Scientist: Our target is thymidylate kinase from Halobacteroidaceae, and the binder is a 68-residue miniprotein.
Target sequence: MSQTTGIILEGIPATGKSTIISEMLSRSEIINRDFMSLFTFGEDITQRVLERKDNKAKITKDDNLNLLNDILTPLEKYKIYYQKRGWIGDEKEHRYGFVLERFHLTHANYFSHISWEDVIDIDQRLLKLNSKLCFLTMEKKVMEERIIHSRGEEWRKYISRFGNSNKEIVNYYYQQQQNKRMLVDRSSLPKLILDTSTKNWGEIVDEIISFWGI
Starting binder: MVKSLYEQILEVFLKVAELEEKNPKKNNPEKLIIEIYPYEEDDELPPKIRVYSKGKLIREVELKLKDD

Modelled complex:
């Protein structure tokens, strides 16, 4: 009897995470879902607030783990809250869901002071919350357009620190995608890997909803 | 006084549970979508927590982050 159902979207920049979340939330399967609350956490709160802080002054491993726990612990407590309330009715009314745009895998992939070993506990706690992992990818040949050309000047200035040419920047992000795939493979969570190169958002969302099982 | 991220999330969760119980018989409980720090096109707007019922925004609070 699962009290939760969660999906974690992972992917390098421009794989379409926010587009997919927006499309998914508009779907009839989500609107007419058989569970109650749906909590969504954007990548700004799950990761980028610490990325921005680390750019200003070196953060510690505890800063990363505290952020992850500040999000995960309320999700774990909400499950207990439902159980304690003993709500009467259809079992569907006792469930809640969540969407995480990036989480522990991005911390281990992006921050050099965080390794997979540091987040194994979080991976197991997510498994106990009935979480599933969706890893979004892009073919290397579309990365220059999607990551560099389709975004604004401040973003392009920011990523220029990863290479002296568009080719070097693309190589950096391609390697980040390969590195994240290795973490996805190490995770105990059920996982779906989707290529978003053709921007077939409707079909991609269809697959995610089917995989999530809501 | 600045509440921790944990406390702010928990307060939202407790409020959501209260809203879901607005029919005590639970014959048709309200299903809510909660967005914690959704993307804002305008960078100058503070981070938000938003609660939607049937596509309508019914509650919005500022998410206060320790930025110092």
């Amino acid at each position: 009897m699962s009290q939760t159902t969660g999906i974690i979207l992972e992917g390098i920049p421009a794989t379409g995470k926010s587009t997919i979340i927006s499309e998914m939330l508009s779907r009839s399967e989500i609107i007419n879902r058989d569970f109650m609350s749906l909590f969504t956490f954007g990548e700004d709160i799950t990761q980028r607030v610490l990325e921005r802080k680390d750019n200003k002054a070196k953060i510690t491993k505890d800063d990363n783990l505290n952020l992850l726990n500040d999000i995960l612990t309320p999700l774990e407590k909400y499950k207990i809250y439902y159980q304690k309330r003993g709500w009467i009715g259809d079992e569907k009314e006792h469930r809640y869901g969540f969407v995480l745009e990036r989480f522990h895998l991005t911390h281990a992939n992006y921050f050099s002071h965080i390794s997979w070993e540091d987040v194994i506990d979080i991976d197991q706690r997510l498994l106990k919350l009935n979480s599933k992992l969706c890893f979004l990818t892009m073919e290397k040949k579309v990365m220059e357009e999607r990551i560099i050309h389709s975004r604004g000047e401040e973003w392009r200035k920011y990523i220029s620190r990863f290479g002296n040419s568009n080719k070097e920047i693309v190589n950096y992000y391609y390697q980040q995608q390969q590195n994240k795939r290795m973490l996805v493979d190490r995770s105990s969570l059920p996982k779906l890997i989707l290529d978003t190169s053709t921007k077939n958002w409707g079909e991609i969302v269809d697959e995610i909803i089917s995989f999530w099982g809501i | 006084m600045v509440k921790s991220l944990y406390e702010q999330i928990l307060e939202v969760f407790l409020k959501v549970a209260e809203l879901e119980e607005k029919n005590p018989k639970k014959n048709n409980p309200e299903k809510l979508i909660i967005e914690i720090y959704p993307y804002e096109e305008d960078d100058e707007l503070p981070p938000k927590i938003r609660v939607y019922s049937k596509g309508k925004l019914i509650r919005e609070v500022e998410l206060k982050l320790k930025d110092d």
Every structure and every binding outcome we discuss here is computed by a model, not measured in an experiment. Could you say whether after L5G/K31Y the binder attaches to the target better than before?

Colleague: No, it is predicted to attach far less well, so the start remains the best design so far. Binder Leu5, on the first helix, packs on target Ile45 and Asp70. Lys31, in a loop, hydrogen-bonds to the backbone of target Arg33 and packs on Arg33 and Met36. In the variant, neither new residue can be placed with confidence. Glycine has no side chain to cover Ile45, which may be part of the problem, but the two replacements can't be separated.

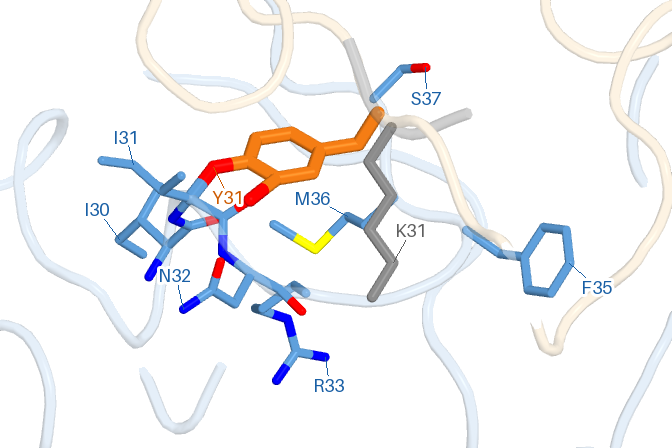
Close-up of K31Y, with the old side chain in gray, the new one in orange and target residues including Arg33 and Met36 in blue. In every panel, a dashed line is a polar contact in that particular model; the description keeps to bonds found in a majority of the models.

Scientist: What is your verdict on E21D/L32W: a help, a hindrance, or neither for binding the target?

Colleague: A hindrance, and a large one by prediction; the start stays in place. Glu21, on the helix, forms a salt bridge with target Arg85, and Asp21 keeps it. Leu32 opens the binder's strand, where its backbone bonds to Arg33 and pairs with Leu38 of the target. Trp32 keeps only the Leu38 pairing. Nearby, binder Ile33 loses Leu38 and Leu63 loses Ile45. Tryptophan's bulk may disturb this edge, though that is an inference.

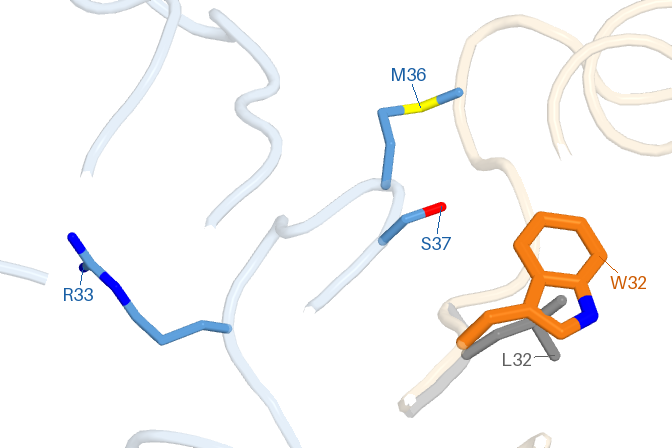
Close-up of L32W beside target residues Arg33, Met36 and Ser37.

Scientist: I only have budget for variants that improve binding. Does E21I/Y37E qualify?

Colleague: It doesn't; predicted binding goes down sharply, and the start is still the reference. Ile21 gives up the salt bridge with Arg85 but packs on target Tyr82, Arg85 and Trp87. The other site loses more. Tyr37, in the loop after the strand, packs on target Asp44 and Ile45 and hydrogen-bonds to Arg52, whereas Glu37 makes no steady contact. A likely reason is that glutamate lacks the aromatic ring that covers Ile45.

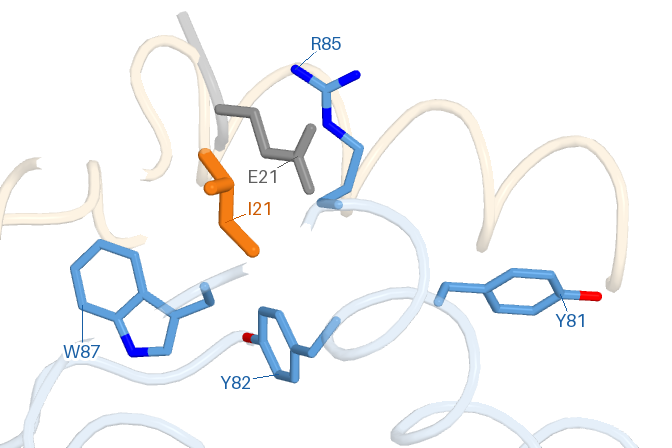
Close-up of E21I beside target residues Tyr81, Tyr82, Arg85 and Trp87.

Scientist: Relative to the best design so far, is the Y6N/I36D variant a tighter or a looser binder?

Colleague: Much looser, according to the model, so nothing is carried forward. Tyr6, on the helix, packs on target Asp70, Thr73 and Pro74 and hydrogen-bonds to Lys77. Ile36, on the strand, pairs through its backbone with Thr40 and Gly42 while its side chain packs on Phe41. The model can't settle on a position for either new residue. Aspartate's charge probably suits greasy Phe41 badly, but the smaller Asn6 could matter as well.

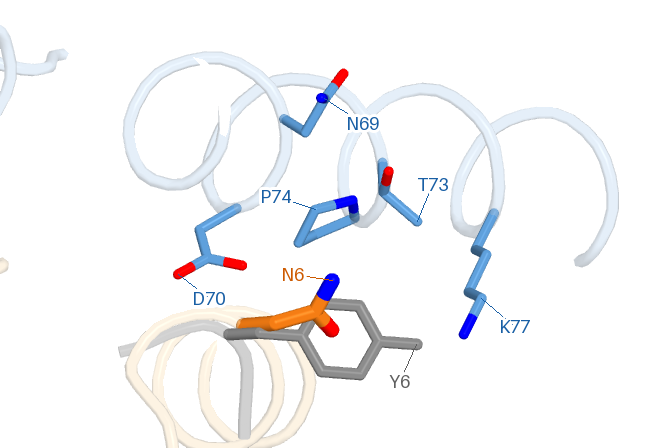
Close-up of Y6N beside target residues Asp70, Thr73, Pro74 and Lys77.

Scientist: What consequence does I9L/E30G have for binding?

Colleague: Binding is predicted to become stronger, and this variant becomes the best design so far. Leu9, on the helix, packs on the same target residues as Ile9 did: Phe41, Ile71 and Pro74. In the loop, Glu30 only grazed Met36, and Gly30 does the same. Binder Glu20 now also packs on Ser37. These contacts hardly explain the gain, and nothing shows which replacement brings it.

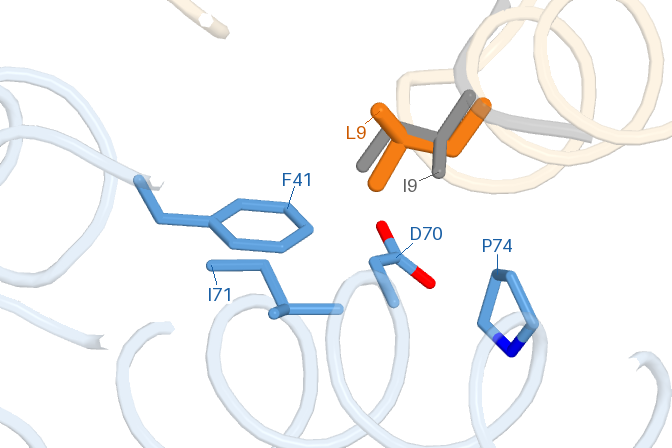
Close-up of I9L beside target residues Phe41, Asp70, Ile71 and Pro74.

Scientist: Is V2I/P38S tolerated without loss of affinity?

Colleague: No, a large loss of affinity is predicted, and the I9L/E30G design stands. Residue 2, near the start of the chain, has no steady target contact before or after. Pro38, in the loop beyond the strand, has none either, while Ser38 packs on target Asp44. Two other binder residues gain hydrogen bonds: Lys31 to the backbone of Ile30, and Lys66, through its own backbone, to Lys53. Against that, Glu20 loses its packing on Met36 and Ser37 and its bond to Ser37's backbone, which may account for some of the drop.

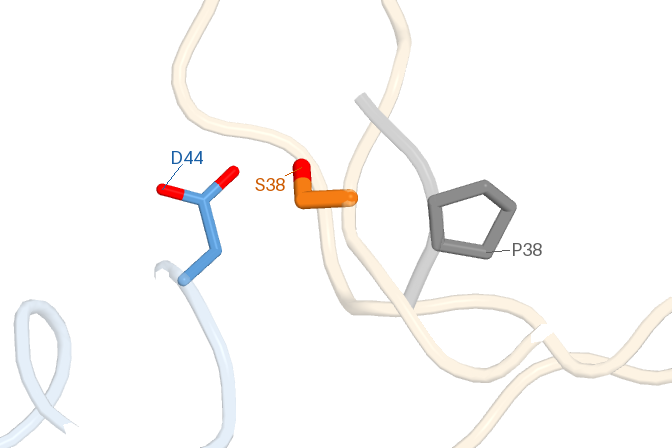
Close-up of P38S beside target residue Asp44, with the old binder laid onto the new pose.

Scientist: And after A17L/P24I, does the binder attach better than before?

Colleague: Yes, it is predicted to attach better, and both replacements are carried forward. Ala17, on the helix, touched target Tyr78 and Tyr81. Leu17 reaches those plus Tyr82, Arg85 and Trp87. Pro24, at the helix's end, had no steady contact, while Ile24 packs on Phe35, Trp87 and His94. The likely reason is simple: larger nonpolar side chains cover more of this aromatic surface. How the gain divides between them is unknown.

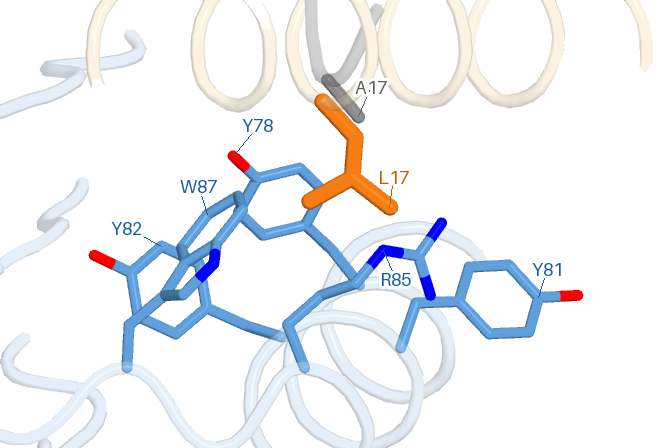
Close-up of A17L beside target residues Tyr78, Tyr81, Tyr82, Arg85 and Trp87.

Scientist: How about E20K/E35Y: a help, a hindrance, or neither?

Colleague: A hindrance, again a large one by prediction, so the best design so far is unchanged. Glu20 hydrogen-bonds to target Ser37 and packs on Trp87. Lys20 drops Ser37, but bonds to Tyr82 and the backbone of Phe35, and packs on Phe35, Tyr82 and Trp87. On the strand, Glu35 merely grazed Thr40, while Tyr35 packs on Leu25. The new contacts look richer, so they don't explain the result.

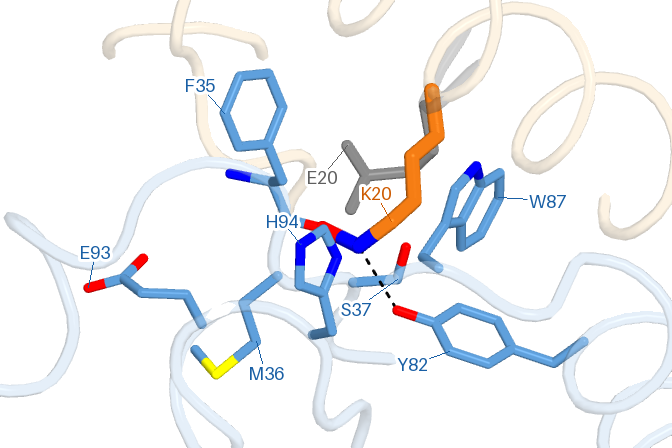
Close-up of E20K beside target residues including Phe35, Ser37, Tyr82 and Trp87.

Scientist: Does V16L/L17K qualify as an improvement?

Colleague: It doesn't; predicted binding falls a long way, and Val16 and Leu17 stay. Leu16 still packs on target Phe39, as Val16 did. Lys17 holds on to Tyr81 alone, losing Tyr78, Tyr82, Arg85 and Trp87. Binder Glu20 and Glu21 also lose Trp87, and Leu32 loses its backbone pairing with Met36. A charged lysine is probably a poor substitute for leucine on this aromatic patch, although V16L came along with it.

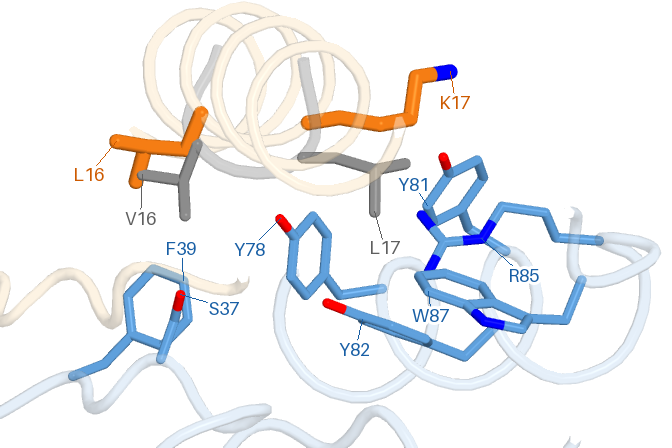
Close-up of V16L and L17K beside target residues including Phe39, Tyr78, Tyr81 and Trp87.

Scientist: Is the N27G/Y37R variant tighter or looser than the best design so far?

Colleague: Much looser, the model predicts, and it is not kept. Asn27, in the loop after the helix, only grazed target Phe35, and Gly27 has no steady contact. Tyr37 packs on Asp44, Ile45 and Val49 and bonds to Arg52, but Arg37 just brushes Gly42. Arginine has length but no aromatic ring, and its positive charge is unlikely to sit well near Arg52.

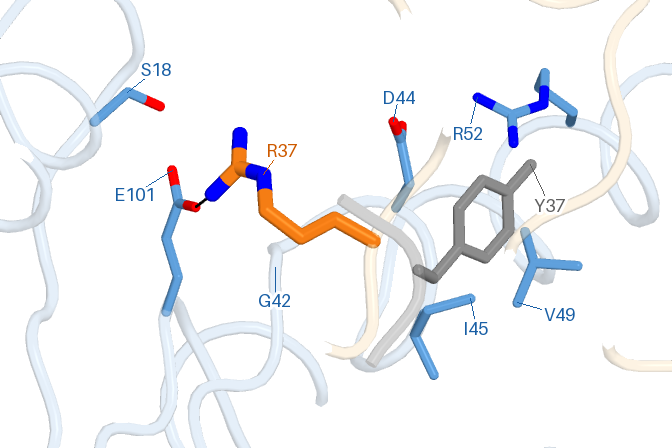
Close-up of Y37R beside target residues including Gly42, Asp44, Ile45, Val49 and Arg52.

Scientist: What does N23R/Y37K do to binding?

Colleague: Binding is predicted to become weaker, a plain loss, so the best design so far holds. Asn23, near the helix's end, packs on target Phe35, which Arg23 only grazes. Lys37 forfeits all of Tyr37's contacts and just brushes Gly42, and Leu63 lets go of Ile45. New hydrogen bonds from the binder's loop, at Gly30 and Lys31, don't make up for this. Lysine, too, lacks the ring that covers Ile45 and Val49.

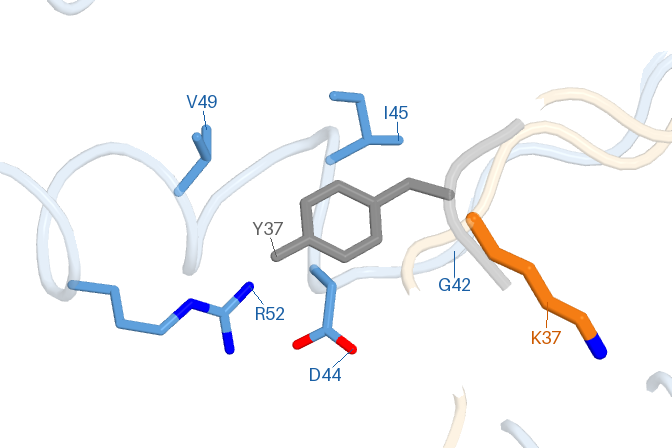
Close-up of Y37K beside target residues Gly42, Asp44, Ile45, Val49 and Arg52.

Scientist: Is L5I/Y37R tolerated?

Colleague: No, affinity is predicted to be lost, plainly, and neither replacement is retained. Ile5 still packs on target Asp70 but no longer on Ile45. Arg37 again only brushes Gly42, and binder Val16 loses Phe39. The missing tyrosine contacts probably contribute, but the share due to isoleucine can't be told.

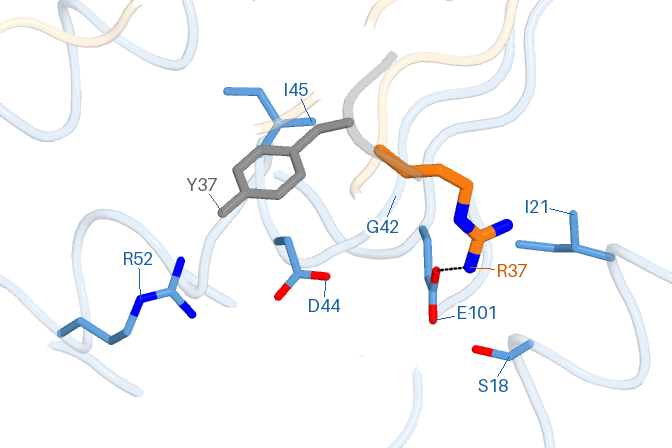
Close-up of Y37R in the variant with L5I, beside target residues including Gly42, Asp44, Ile45 and Arg52.

Scientist: With G30H/Y37E, does the binder attach better?

Colleague: No, it is predicted to attach less well, a plain drop, and Gly30 and Tyr37 remain. His30 grazes target Asp34 and Phe35, much as Gly30 did, but without Met36. Glu37 has no steady contact, so Asp44, Ile45, Val49 and Arg52 all lose their partner. Glutamate's negative charge near Asp44 is a plausible handicap.

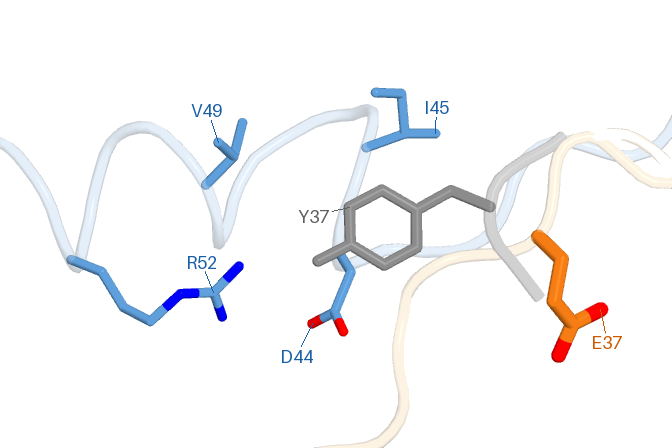
Close-up of Y37E beside target residues Asp44, Ile45, Val49 and Arg52.

Scientist: Your verdict on Y6T/V16Y?

Colleague: A hindrance, with a large predicted drop; the best design so far stays put. Thr6 hydrogen-bonds to target Asp70 and its backbone and still packs on Pro74, but it loses Thr73 and Lys77. Tyr16 has no steady contact, so Phe39 loses Val16. Binder Leu9 also gives up Ile71, and the strand loses backbone bonds to Met36 and Thr40. Threonine is probably too small to cover what Tyr6 covers, though V16Y may do as much harm.

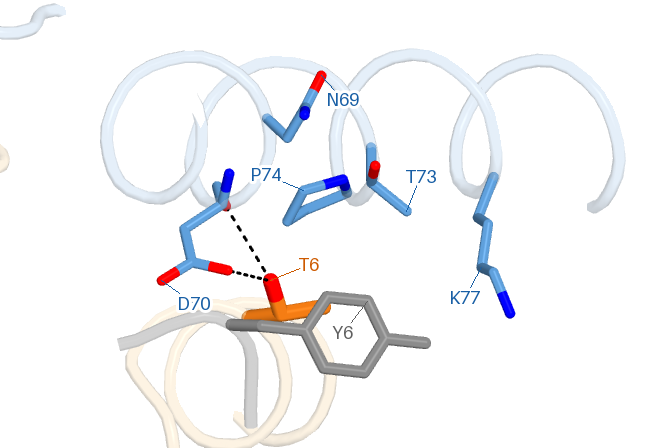
Close-up of Y6T beside target residues Asn69, Asp70, Thr73, Pro74 and Lys77.

Scientist: Does G30P/K31L earn a place in my budget?

Colleague: It qualifies; predicted binding goes up, and the variant becomes the best design so far. Pro30 only grazes target Met36. Lys31 by now merely grazed Leu25 and Met36, whereas Leu31 packs on Phe35 and Ser37. Glu20 also gains packing on Tyr78. A nonpolar side chain next to Phe35 is a sensible source of the gain, but proline's part can't be isolated.

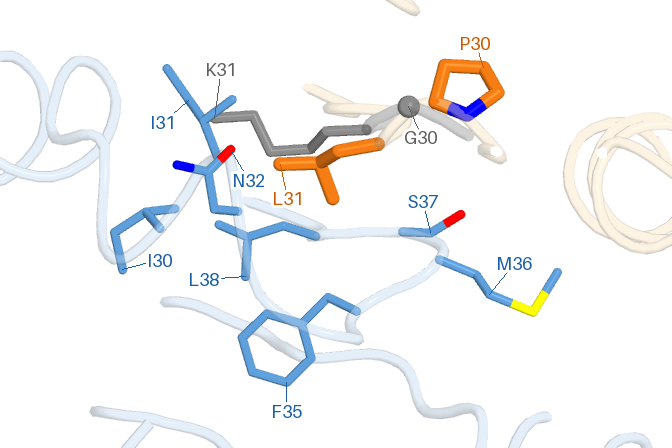
Close-up of G30P and K31L beside target residues including Phe35, Met36 and Ser37.

Scientist: Is L5Y/L10F a tighter or a looser binder?

Colleague: Much looser, by prediction, so Leu5 and Leu10 stay. Tyr5 keeps target Ile45 and Asp70 and adds Leu67. Phe10, also on the helix, keeps Tyr81 and adds Pro74 and Lys77. The only listed loss is binder Leu65's packing on Ile45. The contacts don't explain so large a drop; the added bulk may carry a cost they don't show.

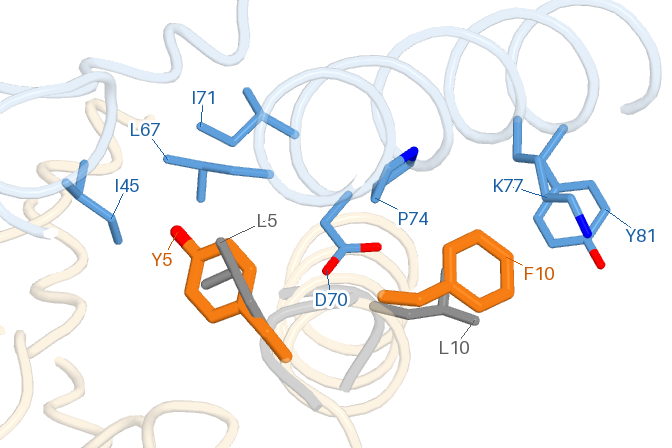
Close-up of L5Y and L10F beside target residues including Ile45, Leu67, Pro74 and Tyr81.

Scientist: Which design does that leave on top?

Colleague: The G30P/K31L variant, which also carries I9L, A17L and P24I. It is predicted to bind far better than the start.
Final binder: MVKSLYEQLLEVFLKVLELEEKNIKKNNPPLLIIEIYPYEEDDELPPKIRVYSKGKLIREVELKLKDD

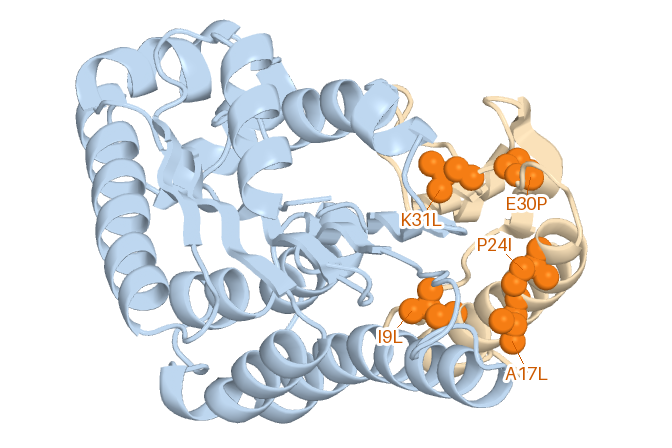
The whole final complex, with the target in pale blue, the binder in pale orange and the side chains that differ from the start as orange spheres.

Scientist: So what does this target want from a binder?

Colleague: The predictions favor a nonpolar helix face against the target's aromatic residues. Leucine at 17 spans Tyr78 to Trp87, with isoleucine at 24 beside it, and lysine at 17 is best avoided. Leucine at 9 and valine at 16 belong to the same face. At 5, leucine is favored over glycine, isoleucine and tyrosine, though each came with a second replacement.

Position 37 has the most consistent record: glutamate, arginine and lysine all lose tyrosine's contacts, and every variant carrying one is predicted to be worse, whatever accompanies it. Tyrosine is also favored at 6, over asparagine and threonine. On the strand, keep leucine at 32 and isoleucine at 36, and avoid a charge facing Phe41. In the loop, leucine at 31 suits Phe35, while proline at 30 is acceptable alongside it.

Glutamate is favored at 20 and 21, near Ser37 and Arg85, but the evidence there is less clear. Extra contacts alone are no guarantee, as E20K/E35Y and L5Y/L10F show. And because the replacements came in pairs, most of these preferences are leanings, not proof.